# Editing a two-helix minibinder against a tetratricopeptide repeat protein

The binder covered a mostly helical surface on a tetratricopeptide repeat protein from Ignavibacteria. Near the target's N-terminus, this surface offered small nonpolar side chains beside a pair of arginines. Farther along the chain, it mixed methionine, leucine, proline and tryptophan with several acidic residues.

Target sequence, possibly one domain of the protein: MNEMLGNQYFIARRFSEACNALEAAYLKNPLNFSIKKKLIICYLQTDQFERAFQSFYELISDNIEIIMNTDMLKDDCPCPEIIDQTIPELKSNSEAELIIKLGILWLYCDLEKSIHYFEKVPKTHQYYQSVNKILQIEKSQQTKRN

Starting binder, 70 residues: MSRSEYVEFEIKFYRKIRRAFRSELEEFGGIEDPEEFYRAVLEFRDEVRREYRRELRKFKRRLRRRRRRQ

Computed backbone of the complex, before any changes:
Amino acid sequence: MNEMLGNQYFIARRFSEACNALEAAYLKNPLNFSIKKKLIICYLQTDQFERAFQSFYELISDNIEIIMNTDMLKDDCPCPEIIDQTIPELKSNSEAELIIKLGILWLYCDLEKSIHYFEKVPKTHQYYQSVNKILQIEKSQQTKRN
Amino acid sequence: MSRSEYVEFEIKFYRKIRRAFRSELEEFGGIEDPEEFYRAVLEFRDEVRREYRRELRKFKRRLRRRRRRQ
């Protein structure tokens, strides 16, 4: 299995097959953060929330710019599409996981929106402490000039 | 264009893409022939890229007209 096949599945929105191929490719090249960036989306779309959150946390701790510099067209990123589908779901079901999912996805598109959603995570949630660390990293980017 | 204007555009754009390519998007999960899958995905990506560029130009023109009227 190779990265090219995983990217084809990813473009086709076949996230389960993309996940399998990209995981195999990532094992062979674990410093390829372009693959990890796509895997986070695959995990979100295949109900692997904990793996998505852990992978996201690790990636932004290493280099948040990898996600922030996503080009929707060049990277074939489905994030605006998934965000549009997830917002109505959140309105009908106020789950903290949906809030965190939107926080993750928005970072691919818009830092300010990502911060906005992560700030909504309840203090009682098991990931609250990790989300605060994410917010510290994201807010440090707001003070930088482009 | 501001980042928020780009994101507004991209959300609206991908709604259009879902409607325009609904059958292709739904059928990707059912394509078993590897060559048919590969060709279909490349055709989809090429069409999305062409539409993105076309629609972005239209969106930028609408923004310029709005700003002149204000």

In the starting model, the binder's first helix ran past target W106, D84 and P80 toward A12. Its second helix lay along target Q8, I11, D76 and L73. Each variant was made from the best design so far, called the parent sequence, and compared with it. Nothing was measured in a laboratory: structures and outcomes alike were computed predictions.

## Variant 1: R3E, I11A and L42F

With R3E, I11A and L42F together, predicted binding was reduced, and the edits were dropped. Binder R3 had hydrogen-bonded to the backbone of target C109 and rested against D110. Binder I11 had lain against target D84 and W106, while binder L42 only grazed target Q8.

The variant could not be placed reliably, so its contacts were unknown. A glutamate near an aspartate could be repelled, and alanine could leave a gap, but neither edit was tested alone.

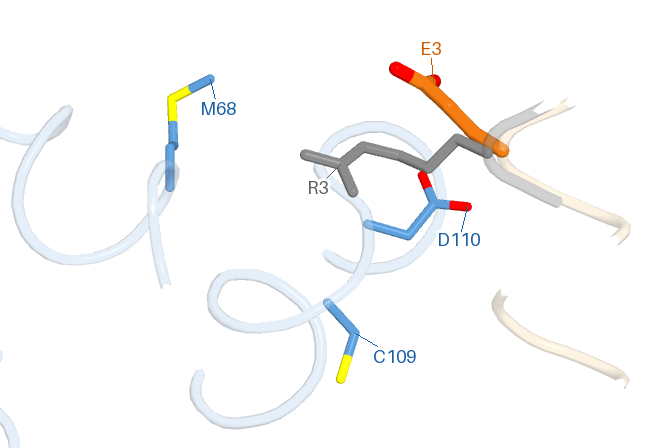
R3E laid onto the parent's pose near target M68, C109 and D110, with the old side chain in gray, the new one in orange and target residues in blue. The close-ups each come from a single predicted structure, whose polar contacts are dashed; the discussion ignores those that don't recur across predictions.

## Variant 2: P34E

P34E came out far ahead in the prediction and became the parent sequence. Neither proline nor glutamate at this position in the second helix made lasting contact with the target. Elsewhere, binder F44 settled against target I11, and binder V7 lost touch with target C109.

These small shifts did not explain so large a gain. Proline restricts the backbone and cannot donate a backbone hydrogen bond, so its replacement may have changed how the helix sat.

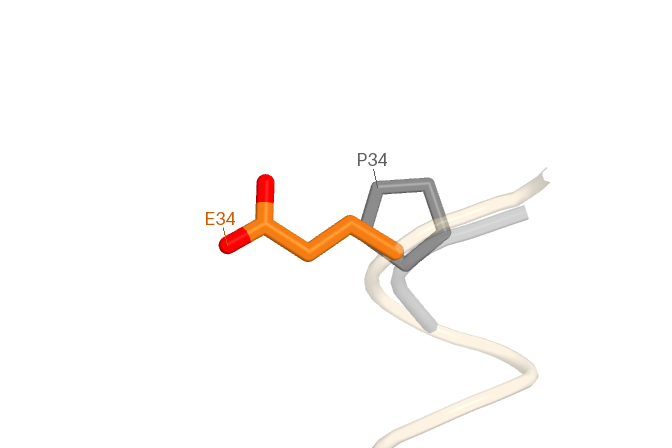
P34E, with no target residue close enough to be drawn.

## Variant 3: E10L, L25Y and F28L

Predicted binding was essentially unchanged by E10L, L25Y and F28L, so the parent sequence stayed. In the first helix, binder L10 lay against target M72 and P80, as the glutamate had. Binder Y25 rested on target R13, which the leucine had only brushed. Binder L28 kept the phenylalanine's contact with target A12 and its backbone hydrogen bond to R14.

Binder Y6 and I31 gained contacts while binder R18 and F44 lost some, so gains and losses may have cancelled.

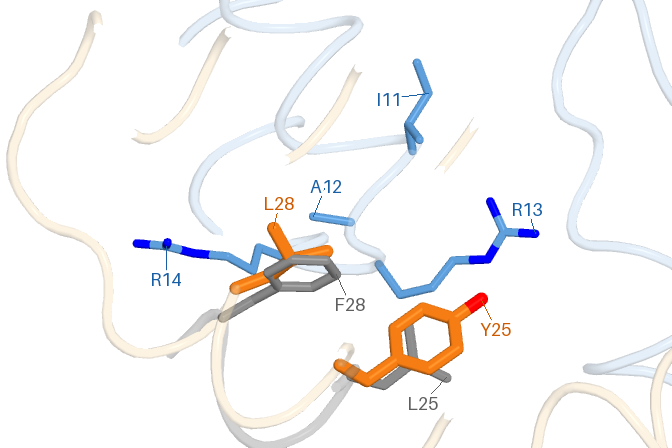
F28L and L25Y beside target I11, A12, R13 and R14.

## Variant 4: E10L, I11M and L25Y

E10L, I11M and L25Y improved predicted binding, and all three were carried forward. Binder L10 again met target M72 and P80, a nonpolar pair that should suit leucine. At binder position 11, isoleucine had touched target P80 and W106, whereas the more flexible methionine reached P80, I83 and D84. Binder Y25 both rested on target R13 and hydrogen-bonded to it.

Binder Y14 also gained a hydrogen bond to the backbone of target C77, although binder R18 lost its salt bridge with target D84. The comparison with variant 3 pointed toward methionine, but the two also differed at position 28, leaving the credit uncertain.

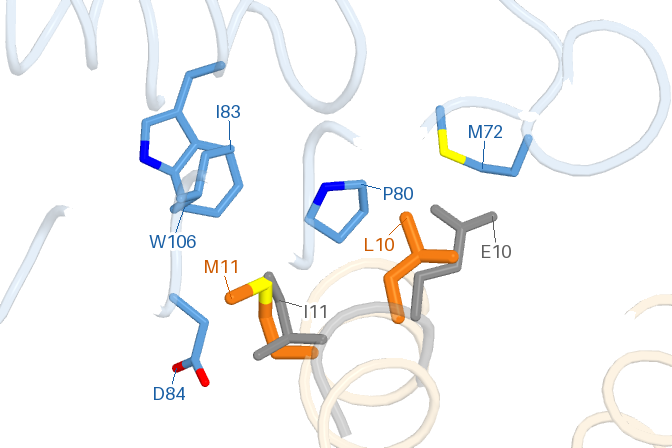
I11M and E10L among target M72, P80, I83, D84 and W106.

## Variant 5: R18K and Y25R

Predicted affinity was lower with R18K and Y25R, and neither was kept. Binder R18 had leaned on target Q85, which the shorter lysine scarcely reached. Binder R25 formed a salt bridge with target E81, but gave up the tyrosine's hydrogen bond to target R13 and brought a positive charge close to that arginine.

The hydrogen bond from binder Y14 and the contact of binder F44 with target I11 also disappeared. Repulsion and lost packing plausibly outweighed the new salt bridge.

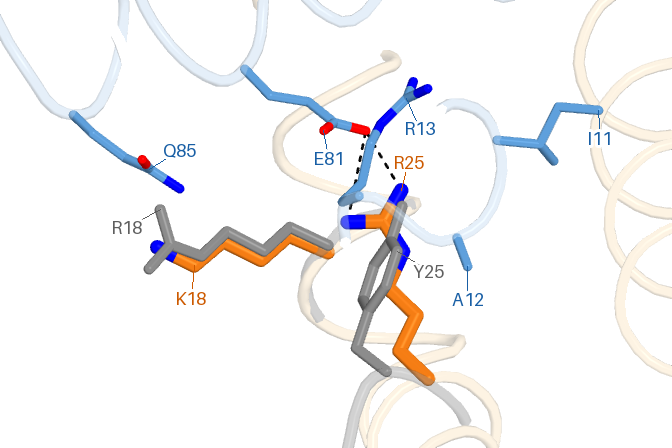
Y25R and R18K with target I11, A12, R13, E81 and Q85.

## Variant 6: R45V

Computed binding went down sharply with R45V, which was discarded. From the second helix, binder R45 had stretched across both target I11 and D76. Valine kept only the I11 contact, and binder R3, M11 and Y14 each lost a contact in the other helix.

Arginine has a long nonpolar stem and a charged tip, which probably suited a site with isoleucine on one side and aspartate on the other.

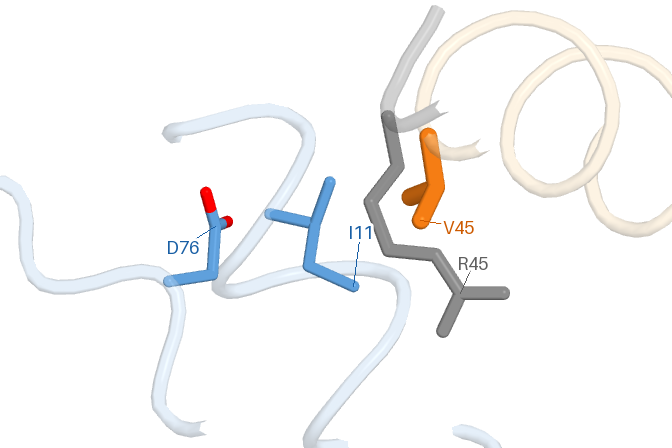
R45V beside target I11 and D76.

## Variant 7: F37N and R45K

The pair F37N and R45K underperformed badly in silico, leaving the parent sequence in place. The ring of binder F37, in the second helix, had covered target Q8, Y9 and A12. Asparagine exchanged that broad contact for a hydrogen bond to target R14. Binder K45 retained the positive charge but, like valine, touched target I11 without D76.

Contacts along the first helix also rearranged, and binder Y14 lost its hydrogen bond. Either edit could have caused the decline.

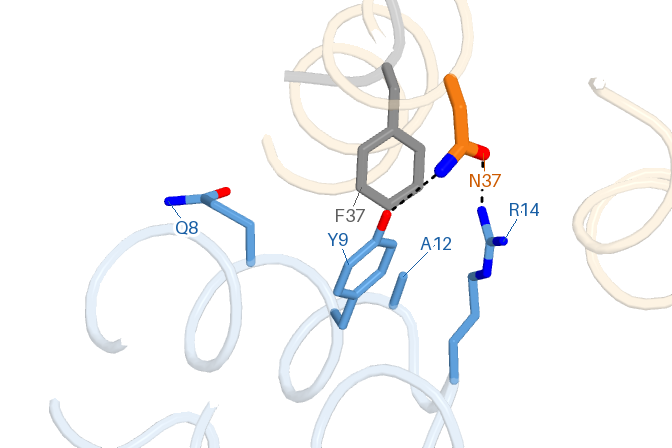
F37N facing target Q8, Y9, A12 and R14.

## Variant 8: R45L

R45L fell far behind in the prediction and was rejected. Where binder R45 had spanned target I11 and D76, no new contacts could be read, because the model found no dependable arrangement for the complex.

Leucine is longer than valine, yet it fared poorly too. Together, the two single edits suggested that nonpolar bulk could not replace arginine's reach and polar tip.

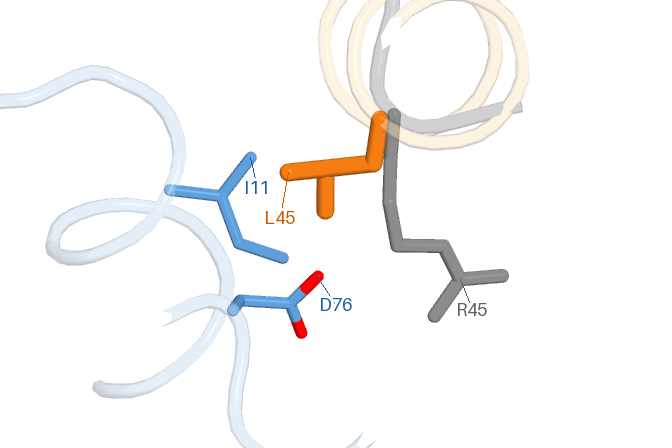
R45L laid onto the parent's pose next to target I11 and D76.

## Variant 9: R3M, M11H and Y14M

Combining R3M, M11H and Y14M greatly reduced predicted binding, and none was retained. In the parent, binder R3 had hydrogen-bonded to the backbone of target C109, and binder M11 had fitted against target P80, I83 and D84. Binder Y14 had covered target P80 and E81 while bonding to the C77 backbone.

The variant's position on the target was too uncertain to interpret. Methionine lacks the hydrogen-bonding groups of arginine and tyrosine, and histidine is stiffer and more polar than methionine, so several supports may have failed at once.

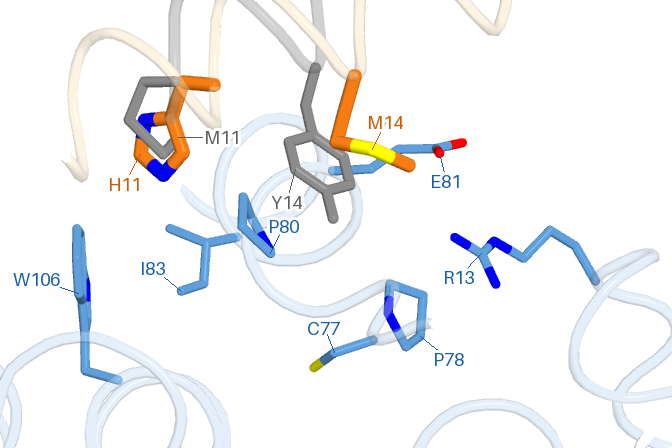
Y14M and M11H with target R13, C77, P78, P80, E81, I83 and W106.

## Variant 10: R15E, Y25F and F37W

R15E, Y25F and F37W gave much lower predicted affinity and were set aside. Binder R15 had formed a salt bridge with target D84, which the like-charged glutamate hardly contacted. Binder F25, lacking the tyrosine hydroxyl, left target R13 and only skimmed A12. Binder W37 kept target Q8 and Y9 but lost A12.

Binder R18 regained its salt bridge with target D84, and binder M11 and L42 added contacts, evidently without compensating. The charge reversal was a plausible cause, though it was not isolated.

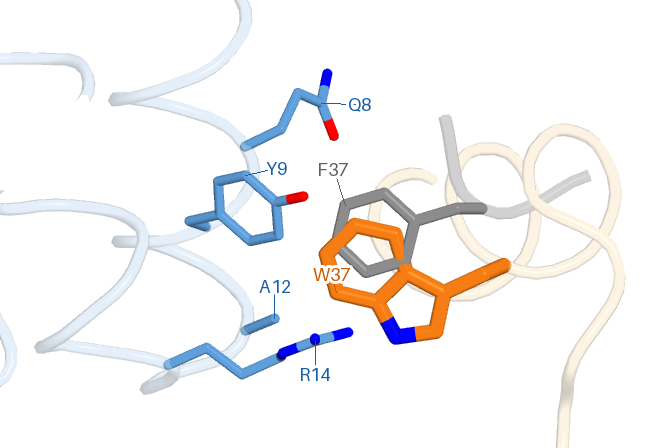
F37W against target Q8, Y9, A12 and R14.

## Variant 11: F28I, R49Y and Y52Q

With F28I, R49Y and Y52Q, computed binding went down steeply, so the parent sequence remained. Binder I28 made only glancing contact with target A12, where phenylalanine had rested. In the second helix, binder R49 had lain on target L73, hydrogen-bonded to its backbone and formed a salt bridge with D76. Tyrosine preserved only the packing. Binder Q52 largely lost the hold that Y52 had on target L73.

Binder R3 found new hydrogen bonds to the backbones of target T70 and Y108, but these apparently could not offset weaker contacts at all three edited sites.

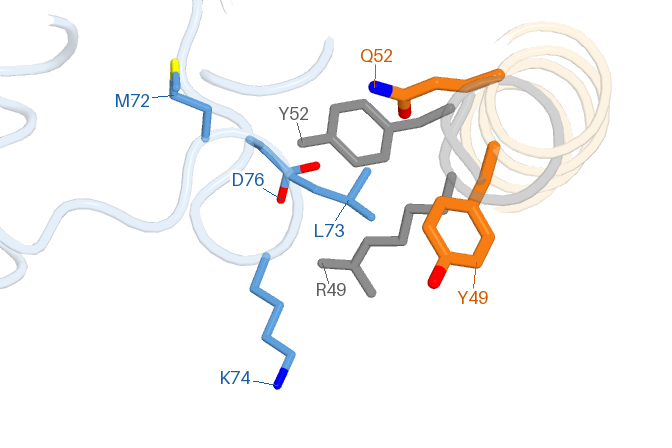
R49Y and Y52Q near target M72, L73, K74 and D76.

## Variant 12: M11W

M11W came out behind in the prediction, and methionine was kept. Binder M11 had contacted target P80, I83 and D84. Tryptophan held P80 and I83 and added W106 and C109, but left D84. Binder R15 also stopped packing against target D84.

The rigid ring may have disturbed the fit around that aspartate. Reaching more of the target did not in itself improve the prediction.

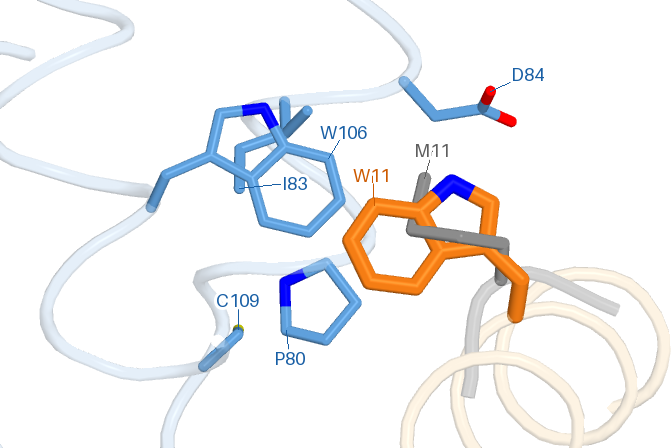
M11W among target P80, I83, D84, W106 and C109.

## Variant 13: F28Y

Predicted affinity was far lower for F28Y, which was not carried forward. Binder Y28 rested on target A12, as phenylalanine had, and made a backbone hydrogen bond to target R14. Binder R18 recovered its salt bridge with target D84, while binder V41 and F44 lost contact with target Q8 and I11, respectively.

The local contacts did not account for the size of the drop. The added hydroxyl may have been hard to accommodate and nudged the second helix.

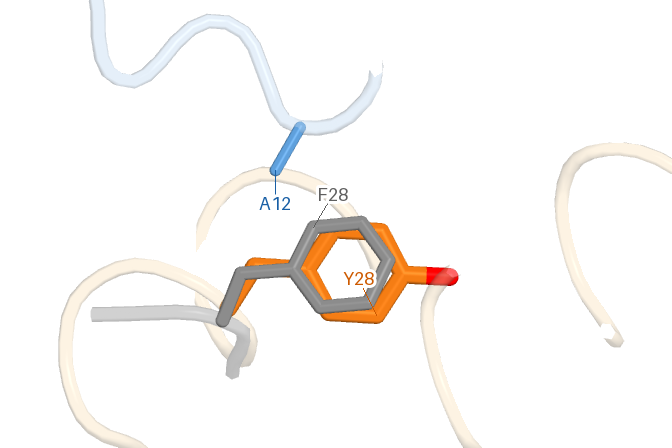
F28Y next to target A12.

## Variant 14: S4E and Y38R

S4E with Y38R outperformed the parent sequence in silico and replaced it. Binder position 4, early in the first helix, had no persistent target contact before or after. In the second helix, binder Y38 had touched target M4 and Q8, whereas arginine touched only Q8. Binder R18 again formed its salt bridge with target D84.

The contacts offered no clear explanation, since that bridge had also returned in variants 10 and 13. Neither edit could be credited alone.

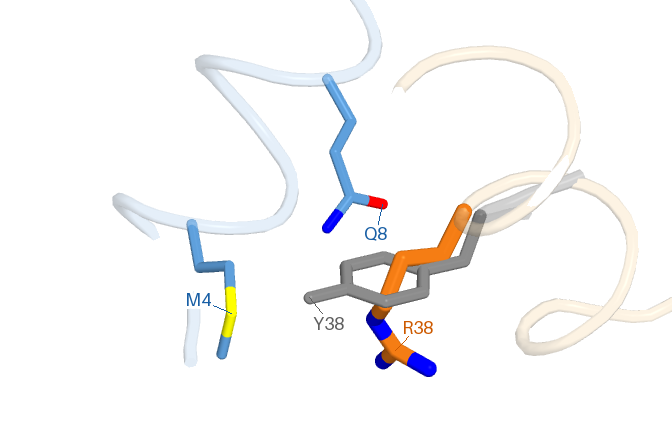
Y38R beside target M4 and Q8.

## Variant 15: R38E, F44R and R45I

Predicted binding was strongly reduced by R38E, F44R and R45I, and all were dropped. Binder R38 had leaned on target Q8, binder F44 on target I11, and binder R45 on target I11 and D76. The variant yielded no trustworthy placement.

The result agreed with the earlier replacements of binder R45, although the charge reversal at 38 and the loss of the ring at 44 could also have contributed.

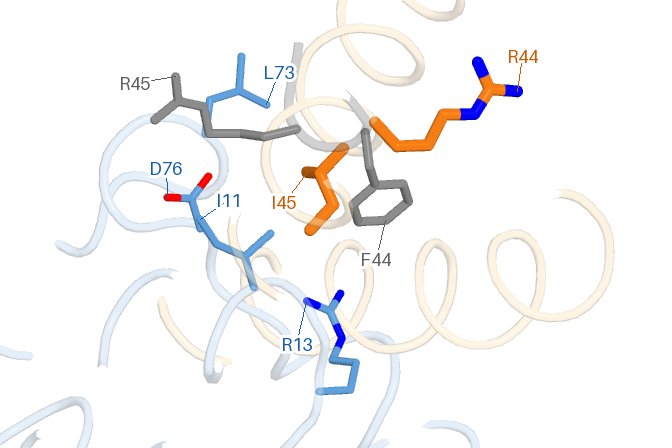
R45I and F44R laid onto the parent's pose by target I11, R13, L73 and D76.

## Variant 16: R3Q and F28L

R3Q and F28L left predicted binding about level, and the parent sequence was retained. Binder R3 had formed a salt bridge with target D110. Glutamine instead hydrogen-bonded to D110 and the C109 backbone, suggesting that a neutral polar group could serve here.

Binder L28 kept contact with target A12, and the backbones of binder L28 and I31 bonded to target R14. As in variant 3, leucine at 28 appeared to be tolerated.

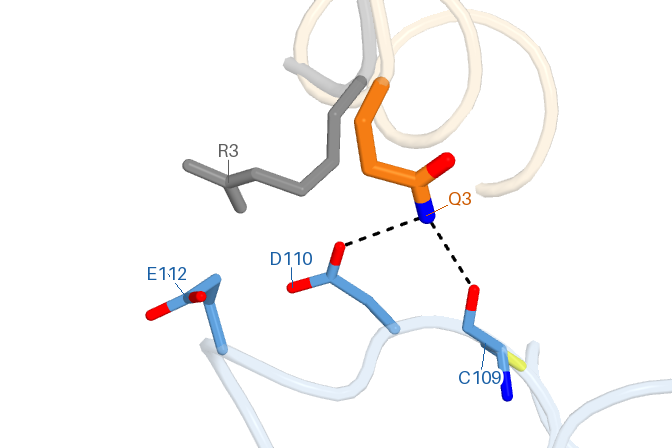
R3Q near target C109, D110 and E112.

## The final design

The best design was variant 14, which carried S4E, E10L, I11M, L25Y, P34E and Y38R. It came out far ahead of the starting binder in the prediction, with a confidently modelled interface.

Final sequence: MSREEYVEFLMKFYRKIRRAFRSEYEEFGGIEDEEEFRRAVLEFRDEVRREYRRELRKFKRRLRRRRRRQ

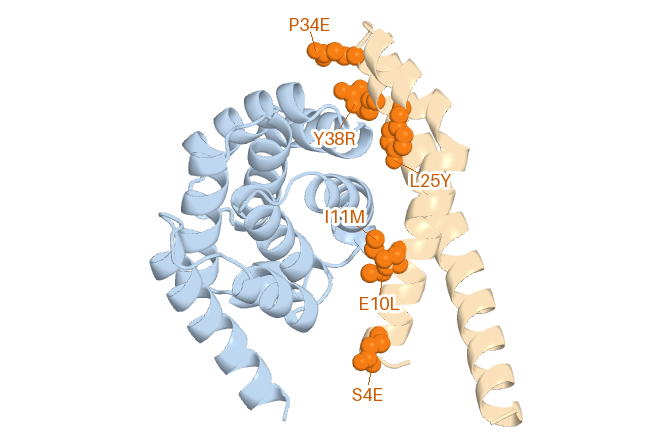
The whole final complex, with the target in pale blue, the binder in pale orange and side chains that differ from the start as orange spheres.

## What this target wants from a binder

Along the first helix, the predictions favored nonpolar side chains of moderate size: binder L10 against target M72, and binder M11 against target P80, D84 and W106, where tryptophan did less well. Around them, the best model used a hydrogen-bonding residue at binder position 3 near target D110, and binder R15 and R18 opposite target D84. Binder Y14 and Y25 supplied both packing and hydrogen bonds, the latter to target C77 and R13. Binder position 28, over target A12, appeared to accept phenylalanine or leucine, but not tyrosine.

Along the second helix, the clearest predicted preference was for binder R45 spanning target I11 and D76, since every variant that replaced it fell far behind. Evidence from combined edits also favored binder F37 over target Q8, Y9 and A12, binder F44 on target I11, and binder R49 and Y52 around target L73, with R49 bridging to D76. Outside the contact surface, glutamate was strongly favored over proline at binder position 34.

The predictions argued against short nonpolar replacements at binder position 45 and, less directly, against acidic residues facing target D84 or D110 and positive charge beside target R13. They also cautioned against trading broad packing for an isolated hydrogen bond or salt bridge.